Mutating a nanobody against an SH3b domain

An arginine on a strand stands out from the mostly uncharged residues of this site, on an SH3b domain-containing protein from Actinomycetes. Structures and binding outcomes here are all computed, and none was measured.

Target sequence: MGAALLATALLGGTAGVAAAAPEVGTQAARGYVTQGNLRKDPNLSAAIIVTIYNQWVDINCWIDAGPNGFGSNRWFKATYYGQTGYLSSGVVSSQPSVGHC

Starting nanobody: QVQLVESGGGLVQTGDSLRLSCAASGRTSGVTLMGWFRQAPGKERELVAAIILESGSTYYADFAKGRFTISRDNAKNMLYLRMSSLKPEDTAVYYCAAVRVRRIGGGGSEKMYWGQGTQVTVSS

Numbering is sequential along each chain, with no antibody scheme. Initially, binder Glu110 in CDR3 pairs with that arginine, target Arg39. CDR1 meets the target loop carrying Pro67 and Gly69, and the framework covers target Ser45. Each round mutates the incumbent, the best nanobody so far.

Round 1. Tyr59 in CDR2 rests on target Pro67, while Gly107 in CDR3 grazes target Gly90, Val91 and Ser93. What does Tyr59Phe + Gly107Pro do?

Prediction: It scores far below the incumbent, with no reliable binding pose. Proline may overconstrain the loop, but the lost hydroxyl could also matter.

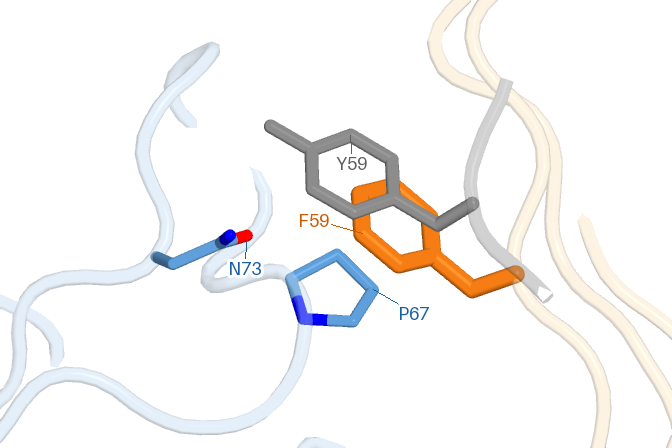
Tyr59Phe near target Pro67 and Asn73, with the old side chain gray, the new one orange and target residues blue. Here and below, any dashes link polar atoms that lie close in one sampled model; only those that persist from model to model count as bonds in the text.

Round 2. Met112 in CDR3 lies against target Leu44. How does Met112Asp fare?

Prediction: It scores about level, and the incumbent stays. Asp112 forms a salt bridge with target Arg39, but binder Glu110 loses a hydrogen bond to target Asn37. Gains and losses may cancel.

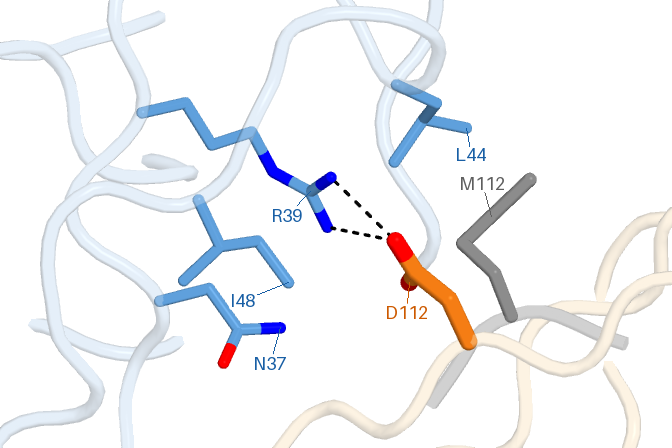
Met112Asp with target Asn37, Arg39, Leu44 and Ile48.

Round 3. In CDR3, Gly106 brushes target Ser93 and Ser109 sits against target Gln35. What follows from Gly106Ala + Ser109Tyr?

Prediction: The pair scores above the incumbent and replaces it. Ala106 makes only glancing contacts, while Tyr109 covers target Gln35 and Asn37. The ring plausibly buries more of this strand, though neither mutation is tested alone.

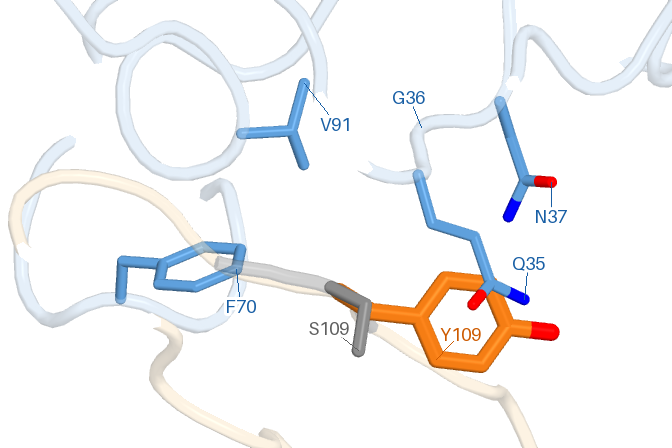
Ser109Tyr beside target Gln35, Gly36 and Asn37.

Round 4. Met112 still contacts target Leu44. What does Met112Asp do in this background?

Prediction: A much weaker binder is expected. Asp112 again reaches target Arg39, but binder Glu110 loses both backbone and side-chain bonding to target Asn37. The neighbouring acids may compete for this patch.

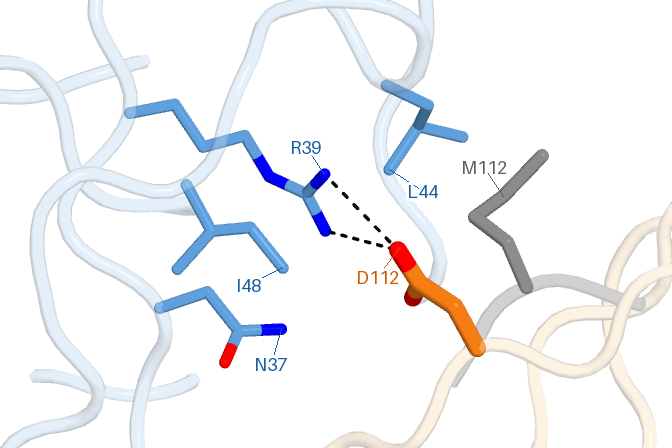
Met112Asp near target Asn37, Arg39 and Leu44.

Round 5. Tyr109 lies over target Gln35 and Asn37. What is the effect of Tyr109Leu?

Prediction: By the model, it is less likely to bind. Leu109 touches target Gln35 and Gly36, and the backbone hydrogen bond of binder Gly108 moves from target Gly90 to Gln35. A broad ring may seat the loop better than a branched chain.

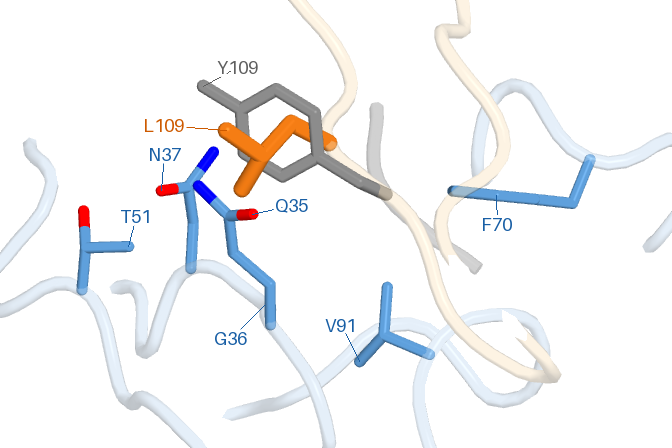
Tyr109Leu beside target Gln35, Gly36 and Asn37.

Round 6. Gly108 in CDR3 makes a backbone hydrogen bond with target Gly90. How does Gly108Lys compare?

Prediction: It scores far below the incumbent. Lys108 leans on target Phe70, and the backbone bond disappears. This spot probably needs glycine's small size or flexibility.

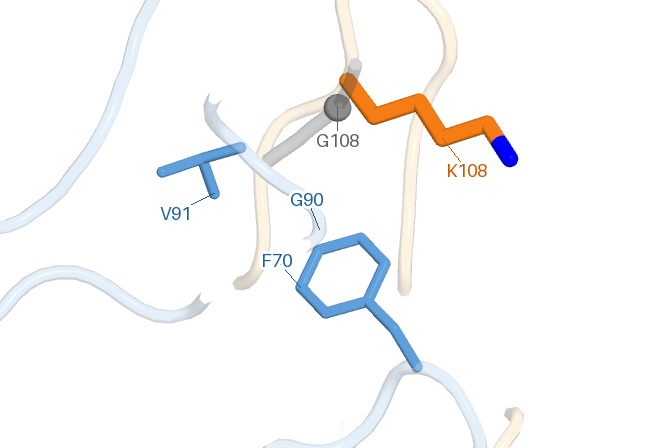
Gly108Lys with target Phe70, Gly90 and Val91.

Round 7. Glu110 pairs with target Arg39, hydrogen-bonds to Asn37 and touches Leu44 and Phe70. What happens with Glu110Asp?

Prediction: The model finds it far less likely to bind and settles on no dependable pose. Aspartate keeps the charge but is one carbon shorter, so reach appears to matter.

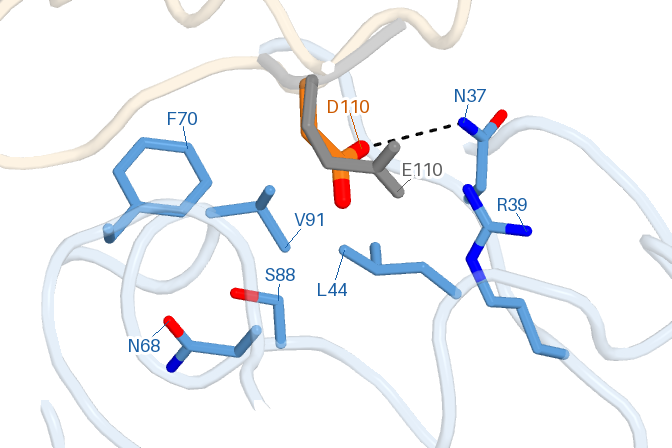
Glu110Asp among target Asn37, Arg39, Leu44 and Phe70.

Round 8. Leu33 in CDR1 rests on target Pro67, and Gly108 bonds to target Gly90. What comes of Leu33Thr + Gly108Ser?

Prediction: Much weaker binding is expected. Thr33 only skims target Gly69, and Ser108, like lysine, trades the backbone bond for contact with target Phe70. That fits a need for glycine, though losing leucine's packing may contribute.

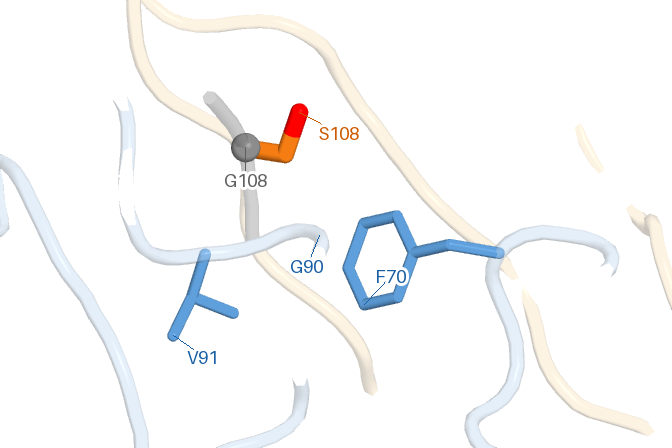
Gly108Ser with target Phe70, Gly90 and Val91.

Round 9. Lys111 in CDR3 has no lasting contact with the target. What does Lys111Glu do?

Prediction: It is expected to be a stronger binder and becomes the incumbent. Glu111 makes no lasting contact either. Binder Glu110 leaves target Asn37 and Arg39 for the backbone of Gly69, and binder Ile52 meets target Gly71. These contacts do not clearly explain the gain, so the charge reversal may act indirectly.

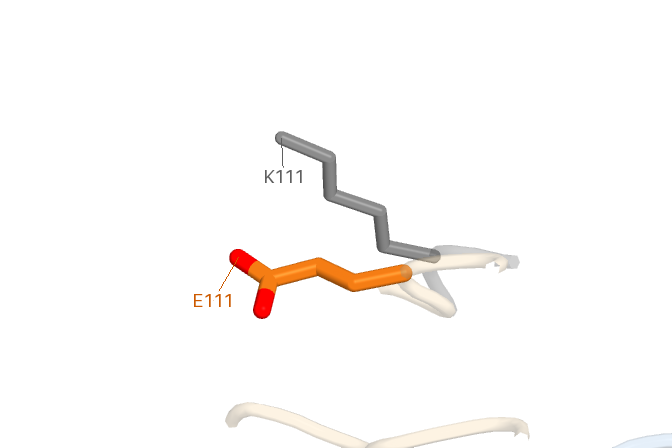
Lys111Glu, with no target residue near enough to draw.

Round 10. In CDR3, Val99 touches target Gly69 and Met112 touches target Leu44. How does Val99Leu + Met112Leu fare?

Prediction: The pair scores far below the incumbent. The pose shifts, both leucines make only slight contact, and binder Phe37 and Arg45 lose hold of target Ser45. Shape seems to count here beyond hydrophobicity.

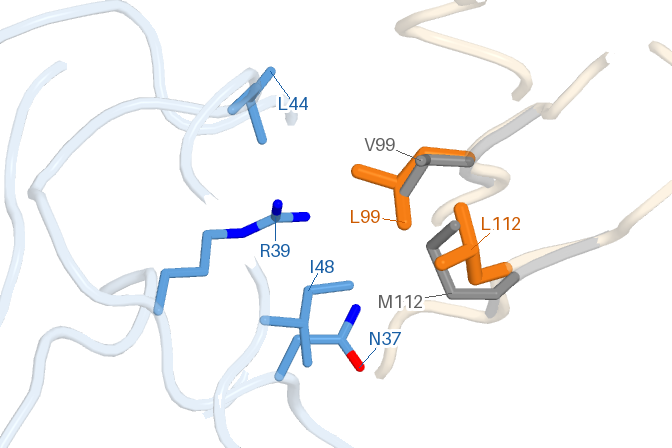
Val99Leu + Met112Leu near target Arg39, Leu44 and Ile48, with the old binder overlaid on the new pose.

Round 11. Ala106 grazes target Ser93, and Tyr109 now covers target Gln35 and Gly36. What follows from Ala106Glu + Tyr109Leu?

Prediction: It is far less likely to bind, by the model, although binder Glu110 regains target Arg39. Glu106 still only grazes target Ser93, and Leu109 keeps just Gln35. Losing the ring probably hurts again, and the unpartnered acid may add to the cost.

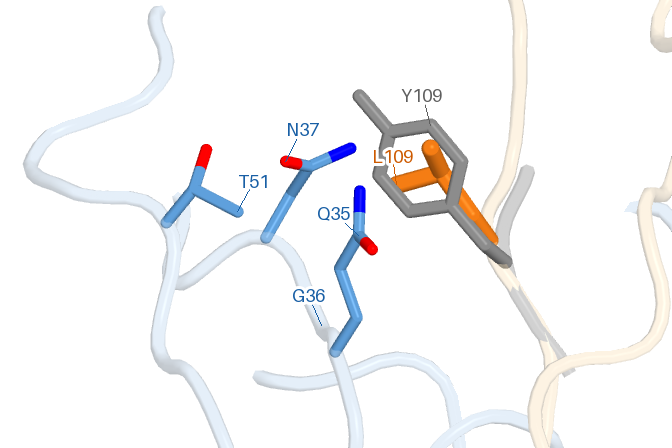
Tyr109Leu beside target Gln35, Gly36 and Asn37.

Round 12. Ala106 remains near target Ser93, and Met112 against target Leu44. What about Ala106Glu + Met112Asp?

Prediction: This scores far below the incumbent. Binder Asp112 and Glu110 both pair with target Arg39, while Glu106 gains nothing. Acids may be crowding CDR3, but the two mutations' effects cannot be separated.

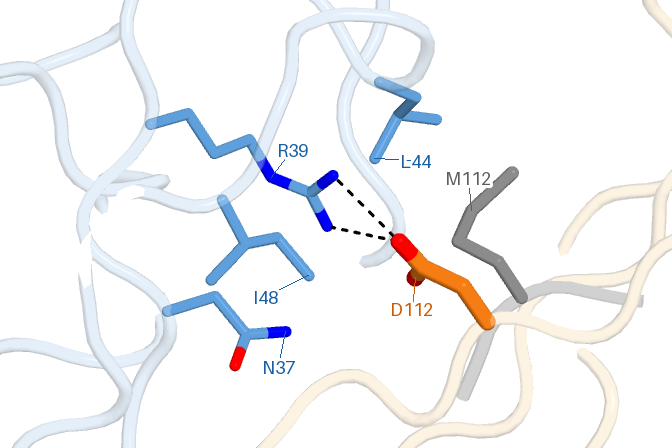
Met112Asp with target Arg39, Leu44 and Ile48.

Round 13. Ile52 in CDR2 touches target Gly71, while Glu110 hydrogen-bonds to target Gly69 and Ser88 and lies against Phe70. How does Ile52Leu + Glu110Met compare?

Prediction: A weaker binder is expected. Leu52 keeps its contact, and Met110 nestles against target Leu44 and Phe70 without the hydrogen bonds. Their loss is a plausible cause, though the leucine may share in it.

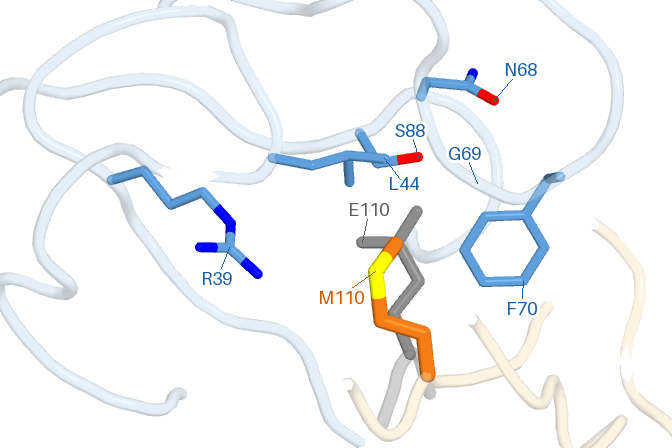
Glu110Met among target Leu44, Gly69, Phe70 and Ser88.

Round 14. Ala50 in CDR2 brushes target Pro67, and Met112 rests on target Leu44. What does Ala50Glu + Met112Asp do?

Prediction: The pair is more likely to bind, by the model, and takes over as incumbent. In a shifted pose, Glu50 hydrogen-bonds to target Ser45, while Asp112 bonds to target Asn37, pairs with Arg39 and touches Ile48. Binder Leu33 moves from target Pro67 to Leu44. The new pose may suit aspartate better, but neither mutation earns the credit alone.

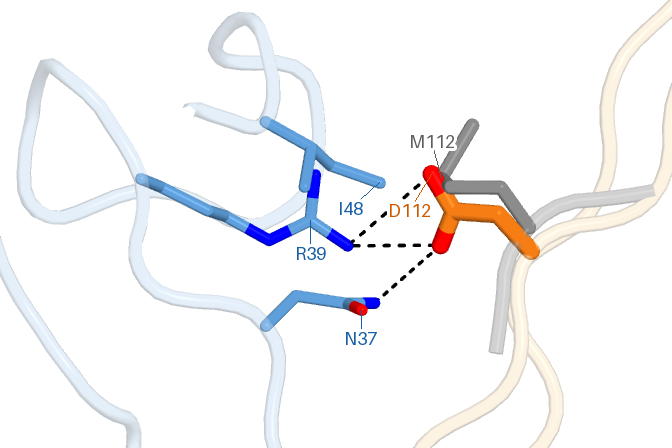
Met112Asp with target Asn37, Arg39 and Ile48, the old binder overlaid on the new pose.

Round 15. Arg103 in CDR3 leans on target Phe70, and Asp112 engages target Asn37, Arg39 and Ile48. What comes of Arg103Leu + Asp112Tyr?

Prediction: It scores far below the incumbent and yields no trustworthy pose. Tyrosine cannot keep the salt bridge and may be too bulky, although losing Arg103 could also matter.

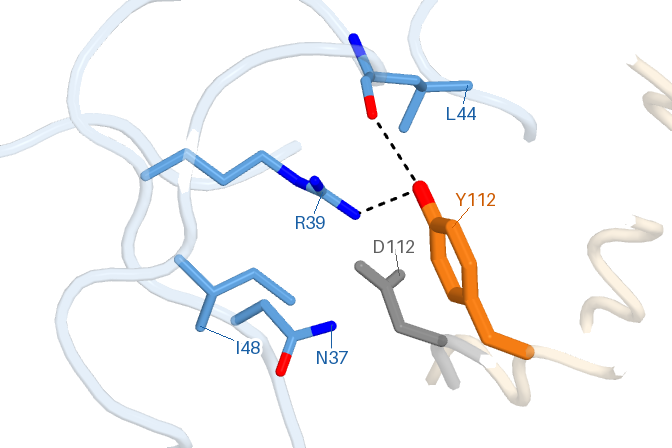
Asp112Tyr near target Asn37, Arg39, Leu44 and Ile48.

Round 16. Tyr109 now lies across target Thr34 and Gln35. How does Tyr109His fare?

Prediction: It is expected to bind more weakly. His109 adds a hydrogen bond to target Gln35 but no longer covers Thr34. As with leucine, tyrosine's larger surface seems to be missed.

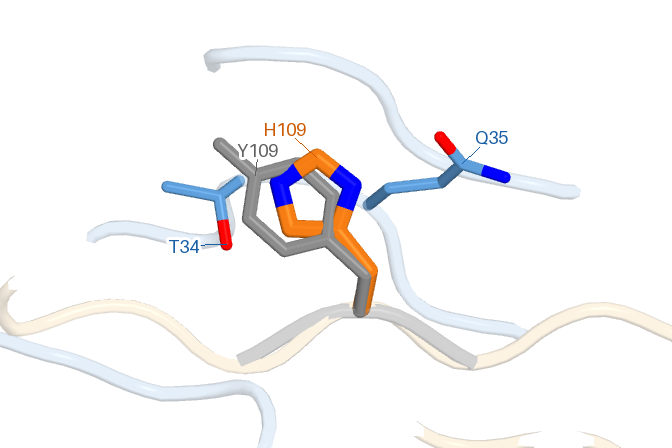
Tyr109His beside target Thr34 and Gln35.

Round 17. Thr32 in CDR1 sits against target Gly69, and Glu111 skims target Gln35. What is the effect of Thr32Met + Glu111Asn?

Prediction: The model rates it far less likely to bind. Met32 keeps the same contact, and Asn111 just brushes target Gln35 and Asn37. The contacts leave the drop unexplained, though removing the charge gained in round 9 may contribute.

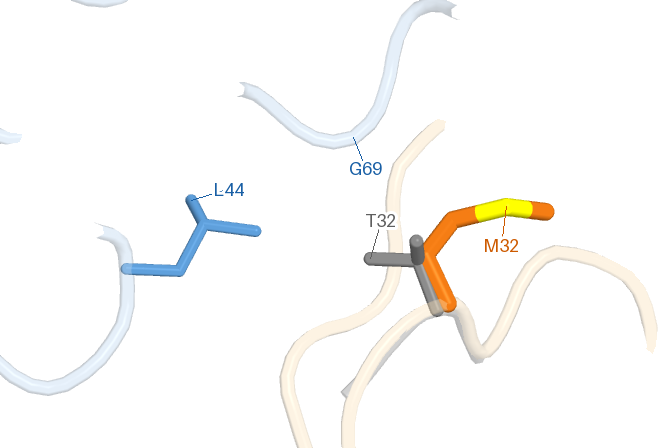
Thr32Met near target Leu44 and Gly69.

The best design comes from round 14 and carries Ala50Glu + Gly106Ala + Ser109Tyr + Lys111Glu + Met112Asp. It scores far above the start, with a confidently predicted interface.

Final nanobody: QVQLVESGGGLVQTGDSLRLSCAASGRTSGVTLMGWFRQAPGKERELVAEIILESGSTYYADFAKGRFTISRDNAKNMLYLRMSSLKPEDTAVYYCAAVRVRRIGAGGYEEDYWGQGTQVTVSS

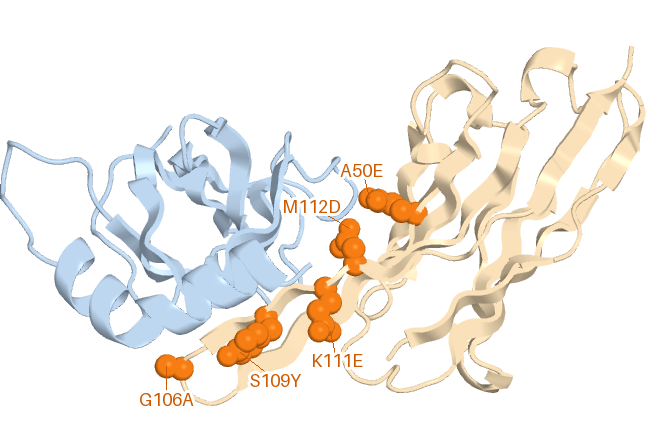
The final complex, with the target pale blue, the binder pale orange and side chains changed from the start as orange spheres.

The predictions favor a CDR3 that follows the target strand from Gln35 to Arg39. On the binder, that means glycine at 108, a broad tyrosine at 109, and glutamate at 110 reaching target Asn37 and Arg39. Glutamate is preferred to lysine at 111 despite little contact. Aspartate at 112 features in a gain only alongside Glu50, which bonds to target Ser45.

Around this polar center, the favored design packs binder Leu33 and Val99 on target Leu44, binder Phe37 and Leu47 on target Ser45, and binder Thr32, Ile52, Val101 and Arg103 on the target loop from Pro67 to Phe70. The predictions argue against a side chain at 108, a smaller one at 109, and a shorter or nonpolar one at 110. Proline at 107, glutamate at 106 and tyrosine at 112 are also suspect, though each is tried only with another mutation. A new salt bridge to target Arg39 does not by itself ensure stronger predicted binding.